Interviewer: What is the target, and where is its site?

Designer: It is a DUF3630 family protein from Gammaproteobacteria, possibly just one domain. The site is mostly strands, with adjoining loops and a little helix. All structures and outcomes here are computed, so any change in binding is a prediction rather than a measurement.

Interviewer: The target sequence is MTRSVTGRLKEDPKVIVERLVRLADKHDVEFEGDSEKGYAKGKGFHVEYLVVGESCTLTVTKKPLLIPWSLVESQLEKLFND

The starting antibody Fv, our first baseline, is VH: EVQLVESGGGLVQPGGSLRLSCAASGFDISFYKMHWVRQAPGKGLEWVAYIRPRSGKTYYADSVKGRFTISADTSKNTAYLQMNSLRAEDTAVYYCARMDLFISETLSNEVYWGQGTLVTVSS VL: DIQMTQSPSSLSASVGDRVTITCRASQSIDDDLAWYQQKPGKAPKLLIYSATRLQSGVPSRFSGSRSGTDFTLTISSLQPEDFATYYCQQDEPGPPWTFGQGTKVEIK

Predicted structure:
């Protein structure tokens, strides 16, 4: 089961990716990708992203069993309101 | 078109050193893990090391830790494997590879292997 | 470190046969297992990822399954071009990534 959230980017994707790489290293999360597509894995999560124009789709393909999807979706949506 | 081209293999004596190169084209290695995987003649595949070039973070198999160093020069889009204190059991074809798998149906896997370069460690 | 024990080491089969290759992980690796095909003188080719997912361009006669820490690659009807060596590979939770010992499939 997967869930996706699509939002509009407010910053240059290159700046966003650089921030995510630093956060991933801090939290022992694997992050691989460029300004167009990539993924992050760790802490029971697998998240993939795709950027088309100004739109970014985040897809959670794996989550810890006890974390509800509503919480996951809420956290993903916050990334777009930053 | 994505290509990975290994070079630098050859014959070397035990205790010697050799540096392998993996020249990448068709993608920017600064954004992805770059792997080395080796295969001794008639034997199976053995993962050796990877580097995340942007952060410089590296990982090694126990069999090579302390003797091999993986590095990258993102300005040349090239990864390297410096092999020191070589032993007969290091004799193998060395492949570089990129292996990034996606579950989403809208994203394609990025799995690429080079043709390999032979390293022979023999007196 | 996770050990991947692959069996059999080799097998011979006829065109049209159903072929099964197994791989056992020494501890849980979830679905993080790939199957590769390697022909002589060539680099490995990905067949199956995430234990059961077929890579694009791979014939549907190839399939993967999982039961706990036991993983299976099945070729439903062996073809002459399937002569090769097959490897399983664990790719999470992370390094080191471990390959099985390989299974050589020979066509009678």
């Amino acid at each position: 089961m997967t869930r996706s959230v699509t939002g509009r980017l407010k910053e240059d994707p290159k700046v966003i990716v650089e921030r995510l790489v630093r956060l991933a290293d801090k939290h022992d999360v694997e992050f691989e990708g460029d300004s167009e597509k990539g993924y992050a894995k760790g802490k029971g999560f697998h998240v993939e992203y795709l950027v088309v124009g100004e739109s970014c789709t985040l897809t959670v393909t794996k989550k810890p069993l006890l974390i509800p999807w509503s919480l996951v979706e809420s956290q993903l949506e916050k990334l777009f309101n930053d | 078109e994505v290509q990975l081209v290994e070079s630098g293999g050859g014959l070397v004596q035990p205790g010697g050193s050799l540096r392998l190169s993996c020249a990448a084209s068709g993608f920017d290695i600064s954004f992805y893990k770059m792997h080395w995987v080796r295969q001794a003649p008639g034997k199976g595949l053995e993962w050796v090391a990877y580097i995340r070039p942007r952060s410089g973070k590296t990982y090694y198999a126990d069999s090579v830790k302390g003797r091999f160093t993986i590095s990258a020069d993102t300005s040349k889009n090239t990864a390297y494997l410096q092999m020191n204190s070589l032993r007969a059991e290091d004799t193998a074809v060395y492949y570089c590879a990129r292996m990034d798998l996606f579950i989403s149906e809208t994203l394609s896997n990025e799995v690429y292997w080079g043709q390999g370069t032979l390293v022979t460690v023999s007196s | 470190d996770i050990q991947m024990t692959q069996s059999p080491s080799s097998l011979s089969a006829s065109v049209g046969d159903r072929v099964t290759i197994t791989c056992r992980a020494s501890q849980s690796i979830d679905d993080d297992l790939a199957w590769y095909q390697q022909k002589p003188g060539k680099a490995p080719k990905l067949l199956i990822y995430s234990a059961t997912r077929l890579q694009s361009g791979v014939p549907s006669r190839f399939s993967g399954s999982r039961s706990g820490t036991d993983f299976t690659l099945t070729i439903s009807s062996l073809q002459p071009e399937d002569f090769a060596t097959y490897y399983c590979q664990q790719d999470e939770p992370g390094p080191p990534w471990t390959f099985g010992q390989g299974t050589k499939v020979e066509i009678k």

Numbering runs sequentially along each chain, and binder residues are marked heavy or light. What does heavy R52→H + light P93→E do?

Designer: The pair is predicted to bind better and becomes the baseline. In CDR-H2, histidine gives up arginine's salt bridges to target D25 and E32 but hydrogen-bonds to E32 and the F31 backbone. In CDR-L3, glutamate reaches the target G42 backbone, where proline had no steady contact. Either mutation could be responsible.

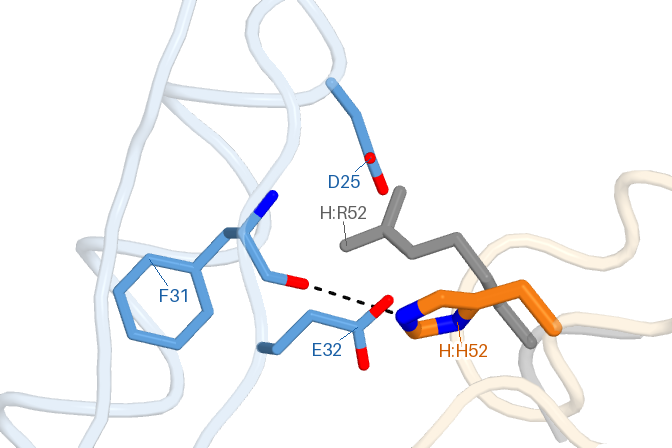
Heavy R52→H near target D25, F31 and E32, with the old side chain gray, the new one orange and target residues blue. These views use one predicted model apiece and draw its polar contacts as dashes; some don't hold up in repeat predictions, and the text doesn't count them.

Interviewer: What about heavy D100→Y, in CDR-H3?

Designer: Computed binding goes down sharply. Tyrosine removes a like-charge approach to target E32 and bonds to the E32, K37 and G38 backbone. However, its predecessor's bond to target Y39 goes, and heavy Y32, H52 and R54 lose contacts, suggesting the ring unsettles this baseline's other loops.

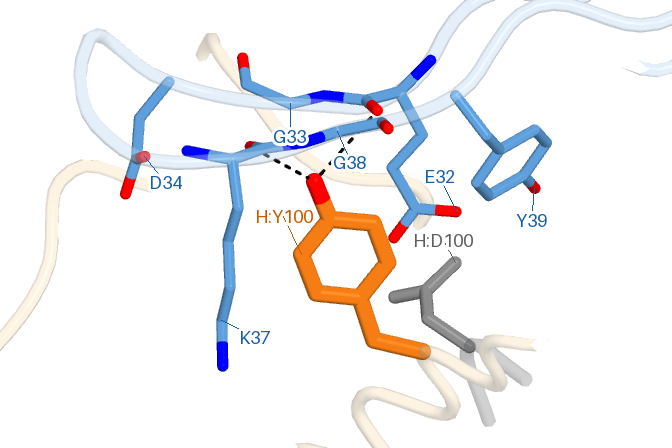
Heavy D100→Y among target E32, K37, G38 and Y39.

Interviewer: And heavy R54→N?

Designer: It is predicted to be harmless, without improving on the baseline. Arginine rests against target V21 and F31 and bonds to the G33 backbone, while asparagine only grazes V21. A new salt bridge from heavy K57 to target D25 may compensate.

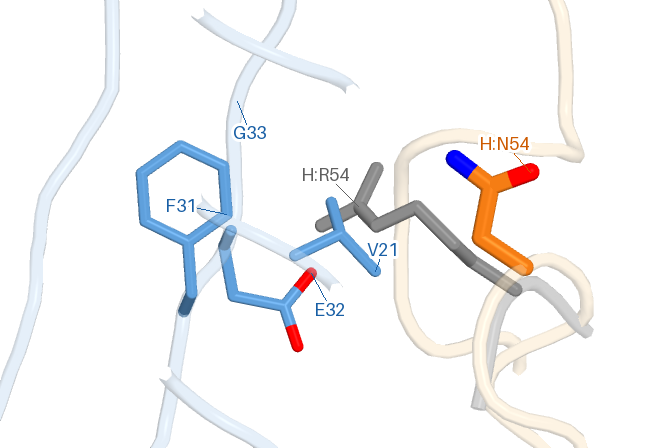
Heavy R54→N beside target V21, F31 and G33.

Interviewer: How does light E92→Y fare?

Designer: Computed binding hardly moves, so the baseline stands. This glutamate has no steady contact, and tyrosine only brushes target K62. Heavy Y50 gains a bond to target E30 while heavy H52 loses one to E32, perhaps an even trade.

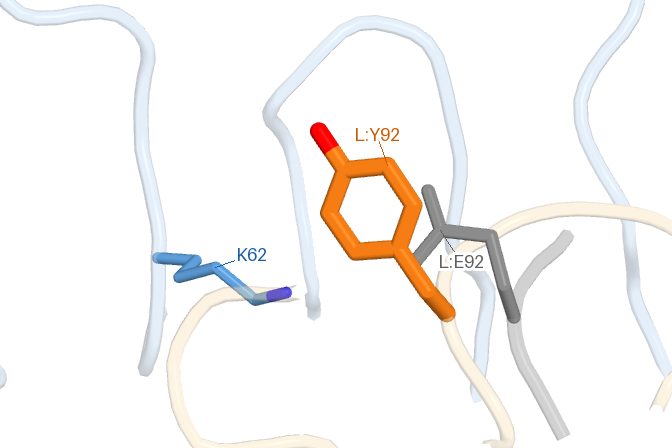
Light E92→Y near target K62.

Interviewer: What happens with heavy F31→N + heavy F102→E?

Designer: The pair is predicted to bind far worse, with no reliable placement on the target. Heavy F31 in CDR-H1 lay against target G33 and D34, and heavy F102 covered K37, G38, Y39 and E48. Putting a charge on that patch near E48 is plausibly costly, but the trial cannot separate the mutations.

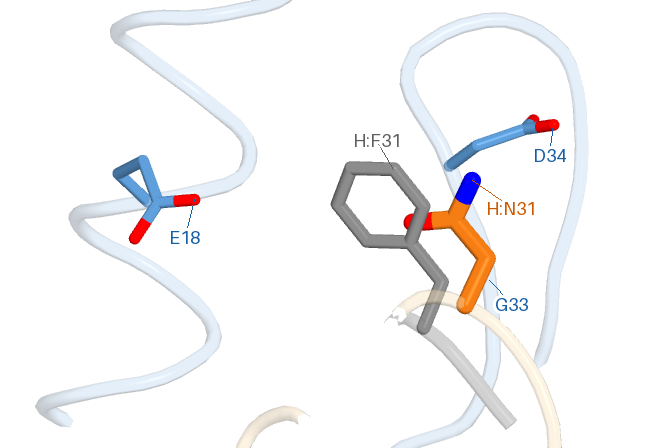
Heavy F31→N near target G33 and D34, with the variant laid onto the earlier design's pose.

Interviewer: And heavy F31→D + heavy D100→Y?

Designer: The modelled interface improves, and both enter the baseline. Aspartate stays against target G33 and D34, though the backbone bond to G33 goes. Tyrosine now lies along target E32 and K37, bonding to the D34 and K37 backbone. Since this tyrosine alone is predicted to be very harmful, the smaller residue at heavy 31 may let it settle differently.

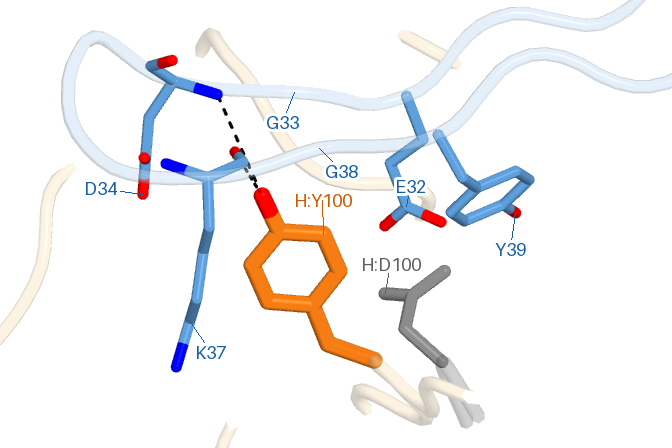
Heavy D100→Y beside target E32, D34 and K37.

Interviewer: What about heavy L101→F + light E93→D?

Designer: They are predicted to destabilize the complex severely. Heavy 101 makes only glancing contact either way. The shorter light D93 trades a salt bridge with target K62 for a bond to H46, and heavy Y100 loses its backbone bonds to target D34 and K37. The new ring may disturb its neighbor, though neither mutation is isolated.

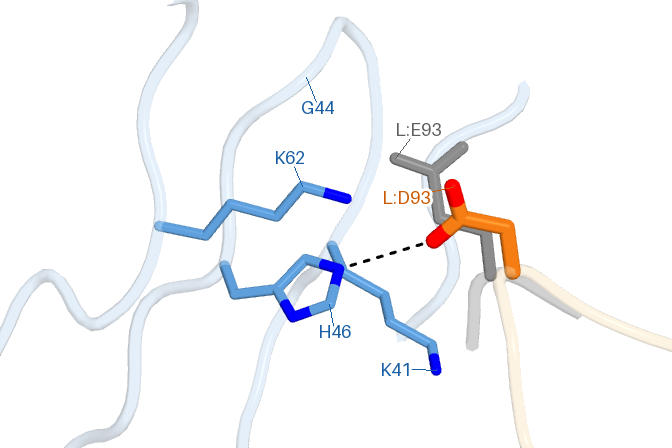
Light E93→D near target H46 and K62.

Interviewer: How about heavy S55→R + light E92→M?

Designer: Computed binding stays about level, so neither is kept. Serine only grazed target V21, whereas arginine lies against V21, A24 and F31 and pairs with D25. Methionine gives up the salt bridge that light E92 makes with target K62 in this baseline. A richer set of contacts brings no evident net gain.

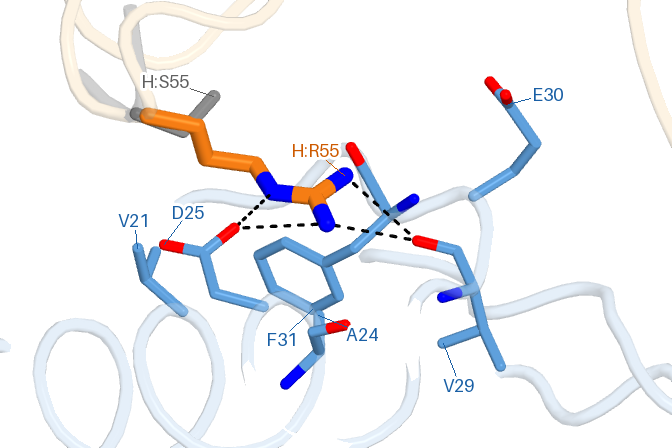
Heavy S55→R beside target V21, A24, D25 and F31.

Interviewer: And heavy Y32→F + heavy R54→N?

Designer: Together they are predicted to be harmless, and the baseline stays. Phenylalanine still touches target D34 but lacks the hydroxyl that bonded to it. Asparagine keeps contact with target V21 and loses arginine's salt bridge to E18. Both polar links appear dispensable.

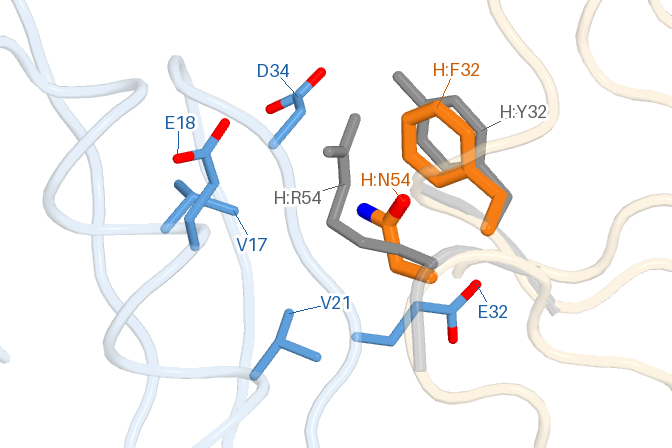
Heavy Y32→F + heavy R54→N near target E18, V21 and D34.

Interviewer: What does heavy I103→S do?

Designer: Predicted binding is essentially unchanged, and isoleucine stays. Serine loses contact with target H46 but still touches T61 and bonds through its backbone to E48. That main-chain bond may matter more than side-chain bulk.

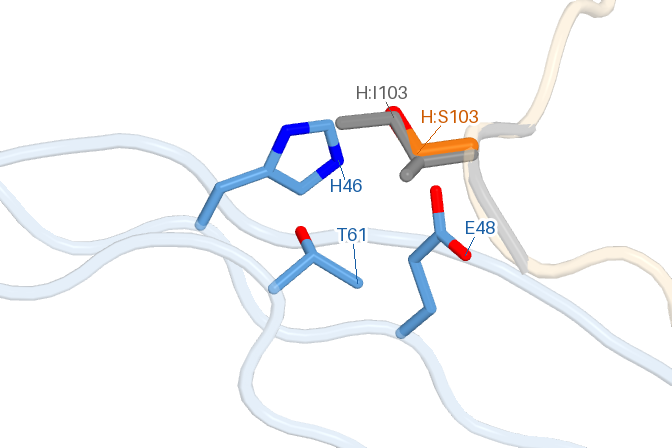
Heavy I103→S beside target H46, E48 and T61.

Interviewer: What about light E92→Y on the present baseline?

Designer: It is predicted to stabilize the complex and is carried forward. Tyrosine gives up the salt bridge to target K62 and merely skims it. Meanwhile, heavy Y50 engages target E30 and heavy K57 pairs with D28, so the benefit looks indirect. The same mutation was neutral before heavy D31 and Y100 arrived, so context seems to matter.

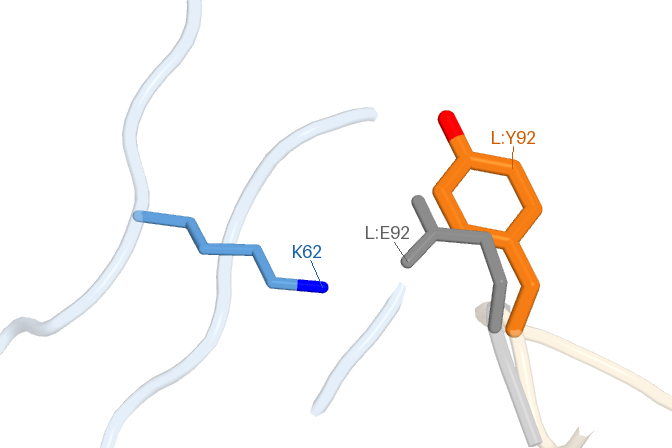
Light E92→Y beside target K62.

Interviewer: And heavy K33→Y + heavy F102→M?

Designer: The modelled interface deteriorates drastically, leaving no trustworthy pose. The CDR-H1 lysine paired with target E30, lay against E32 and bonded to Y39. Tyrosine cannot supply its charge, and methionine lacks the flat ring that covered target K37 through Y39. Either loss could be decisive.

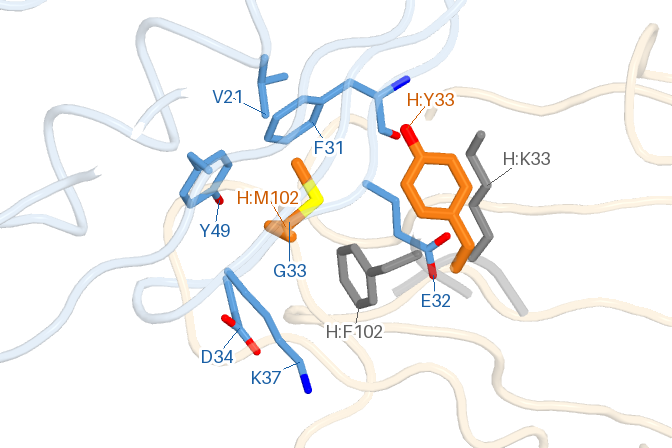
Heavy K33→Y + heavy F102→M with target E32 and K37, the variant laid onto the earlier design's pose.

Interviewer: What about heavy K33→R?

Designer: It is predicted to bind worse, so lysine stays. Arginine preserves the links to target E30, E32 and Y39 and even adds a salt bridge to E32. The contacts don't explain the drop, though its broader tip may fit less comfortably.

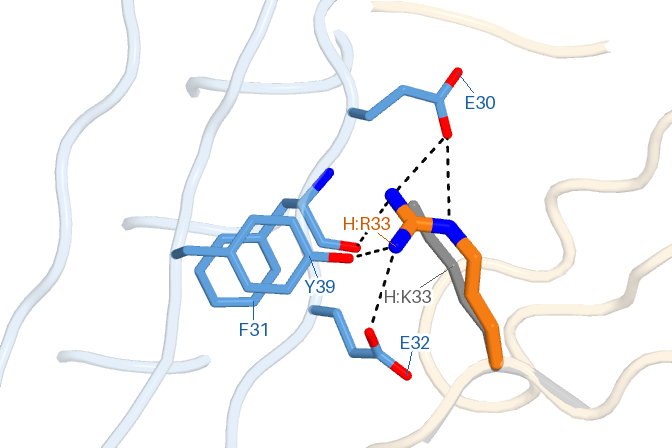
Heavy K33→R among target E30, E32 and Y39.

Interviewer: How does heavy L107→F + heavy S108→E fare?

Designer: Computed binding holds steady, and so does the baseline. In CDR-H3, phenylalanine extends leucine's contact with target K37 and L50 to E48 and Y49. Glutamate keeps the backbone bond to K37 but loses serine's side-chain bond. There seems to be room for a larger hydrophobic group.

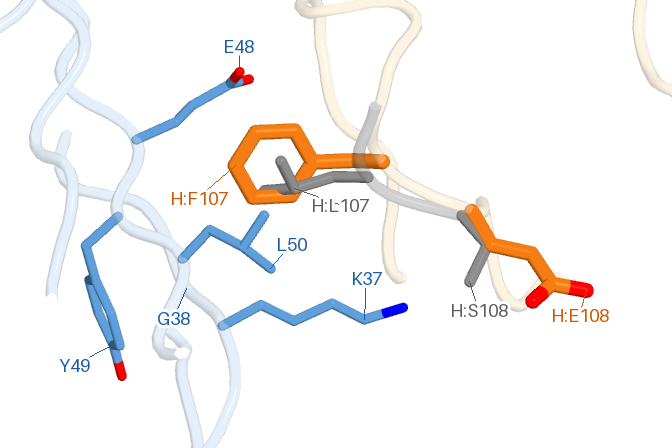
Heavy L107→F + heavy S108→E beside target K37, E48, Y49 and L50.

Interviewer: And light D32→W, in CDR-L1?

Designer: That is predicted to be harmful and is dropped. Tryptophan lies against target K41 and H46 and bonds to H46, but sacrifices the salt bridge to K62. Heavy Y50 and K57 also lose their links to target E30 and D28. A small acid apparently suits this lysine-rich corner better.

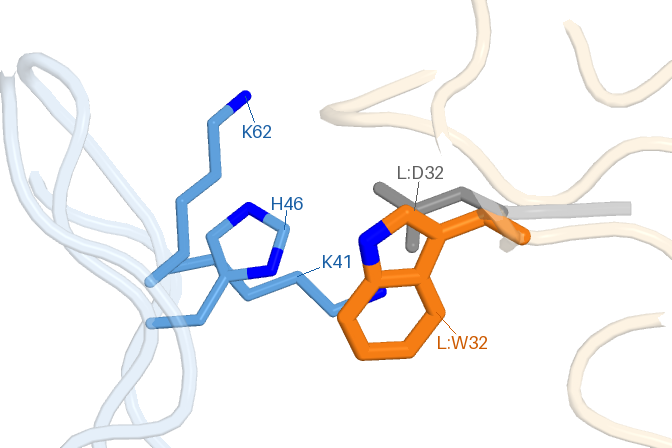
Light D32→W near target K41, H46 and K62.

Interviewer: What happens with heavy L107→K + light G94→L?

Designer: Computed binding goes down, so both are discarded. Lysine loses leucine's hold on target K37 and L50, perhaps repelled by K37. Light L94 rests against target E30, which glycine only grazed, while heavy F102 loses contact with target Y39. The blame cannot be divided.

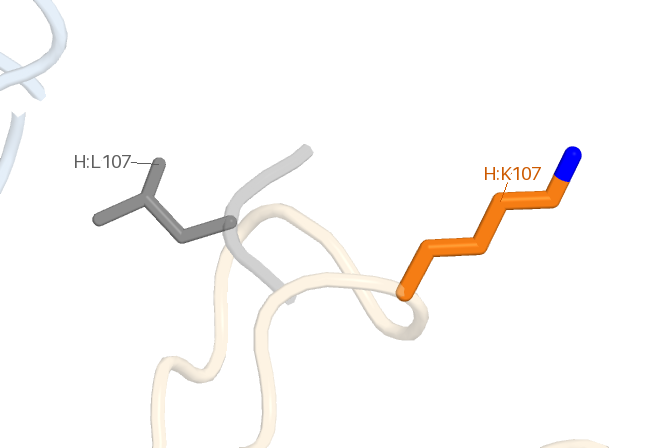
Heavy L107→K, with the old binder laid onto the new pose and no target residue close enough to draw.

Interviewer: And heavy S108→D?

Designer: It is predicted to be harmless but no better, so serine stays. Like glutamate, aspartate keeps the backbone bond to target K37 and loses the side-chain bond, without forming a salt bridge. The main chain seems to do the work.

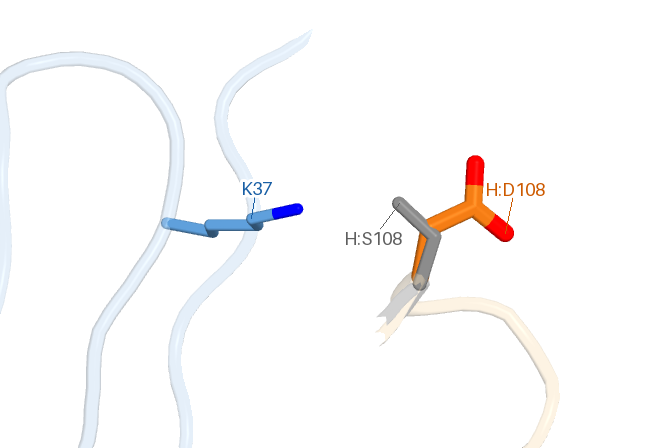
Heavy S108→D beside target K37.

Interviewer: Which design comes out best overall?

Designer: The one carrying heavy F31→D + heavy R52→H + heavy D100→Y + light E92→Y + light P93→E. It has a confidently modelled interface and is predicted to bind far better than the start.

Its sequence is VH: EVQLVESGGGLVQPGGSLRLSCAASGFDISDYKMHWVRQAPGKGLEWVAYIHPRSGKTYYADSVKGRFTISADTSKNTAYLQMNSLRAEDTAVYYCARMYLFISETLSNEVYWGQGTLVTVSS VL: DIQMTQSPSSLSASVGDRVTITCRASQSIDDDLAWYQQKPGKAPKLLIYSATRLQSGVPSRFSGSRSGTDFTLTISSLQPEDFATYYCQQDYEGPPWTFGQGTKVEIK

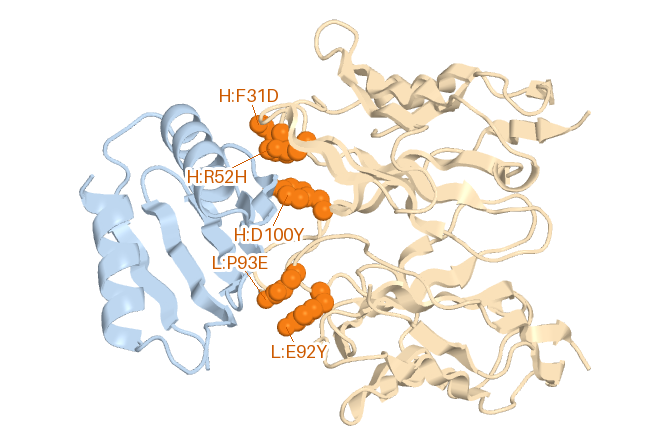
The whole final complex, with the target pale blue, the binder pale orange and side chains that differ from the start as orange spheres.

Interviewer: What does this target want from a binder?

Designer: The predictions favor lysine at heavy 33, facing target E30, E32 and Y39, with heavy Y50 and K57 engaging E30 and D28. Around target K37, they favor aromatic and hydrophobic cover from heavy Y100, F102 and L107, with Y100 accompanied by heavy D31. The evidence for heavy 102 and 107 comes only from paired mutations. Heavy 103 and 108 contribute backbone bonds to target E48 and K37 and tolerate other side chains, as does heavy 54.

On the light chain, they favor acids at 30, 32 and 91 facing target K62 and K41, tyrosine at 92, and glutamate at 93 against the G42 to G44 loop. They argue against replacing heavy K33, even with arginine, putting charge at heavy 102 or 107, or trading light D32 for a bulky ring. Extra contacts alone do not ensure better predicted binding, and a mutation's value can change with the rest of the binder.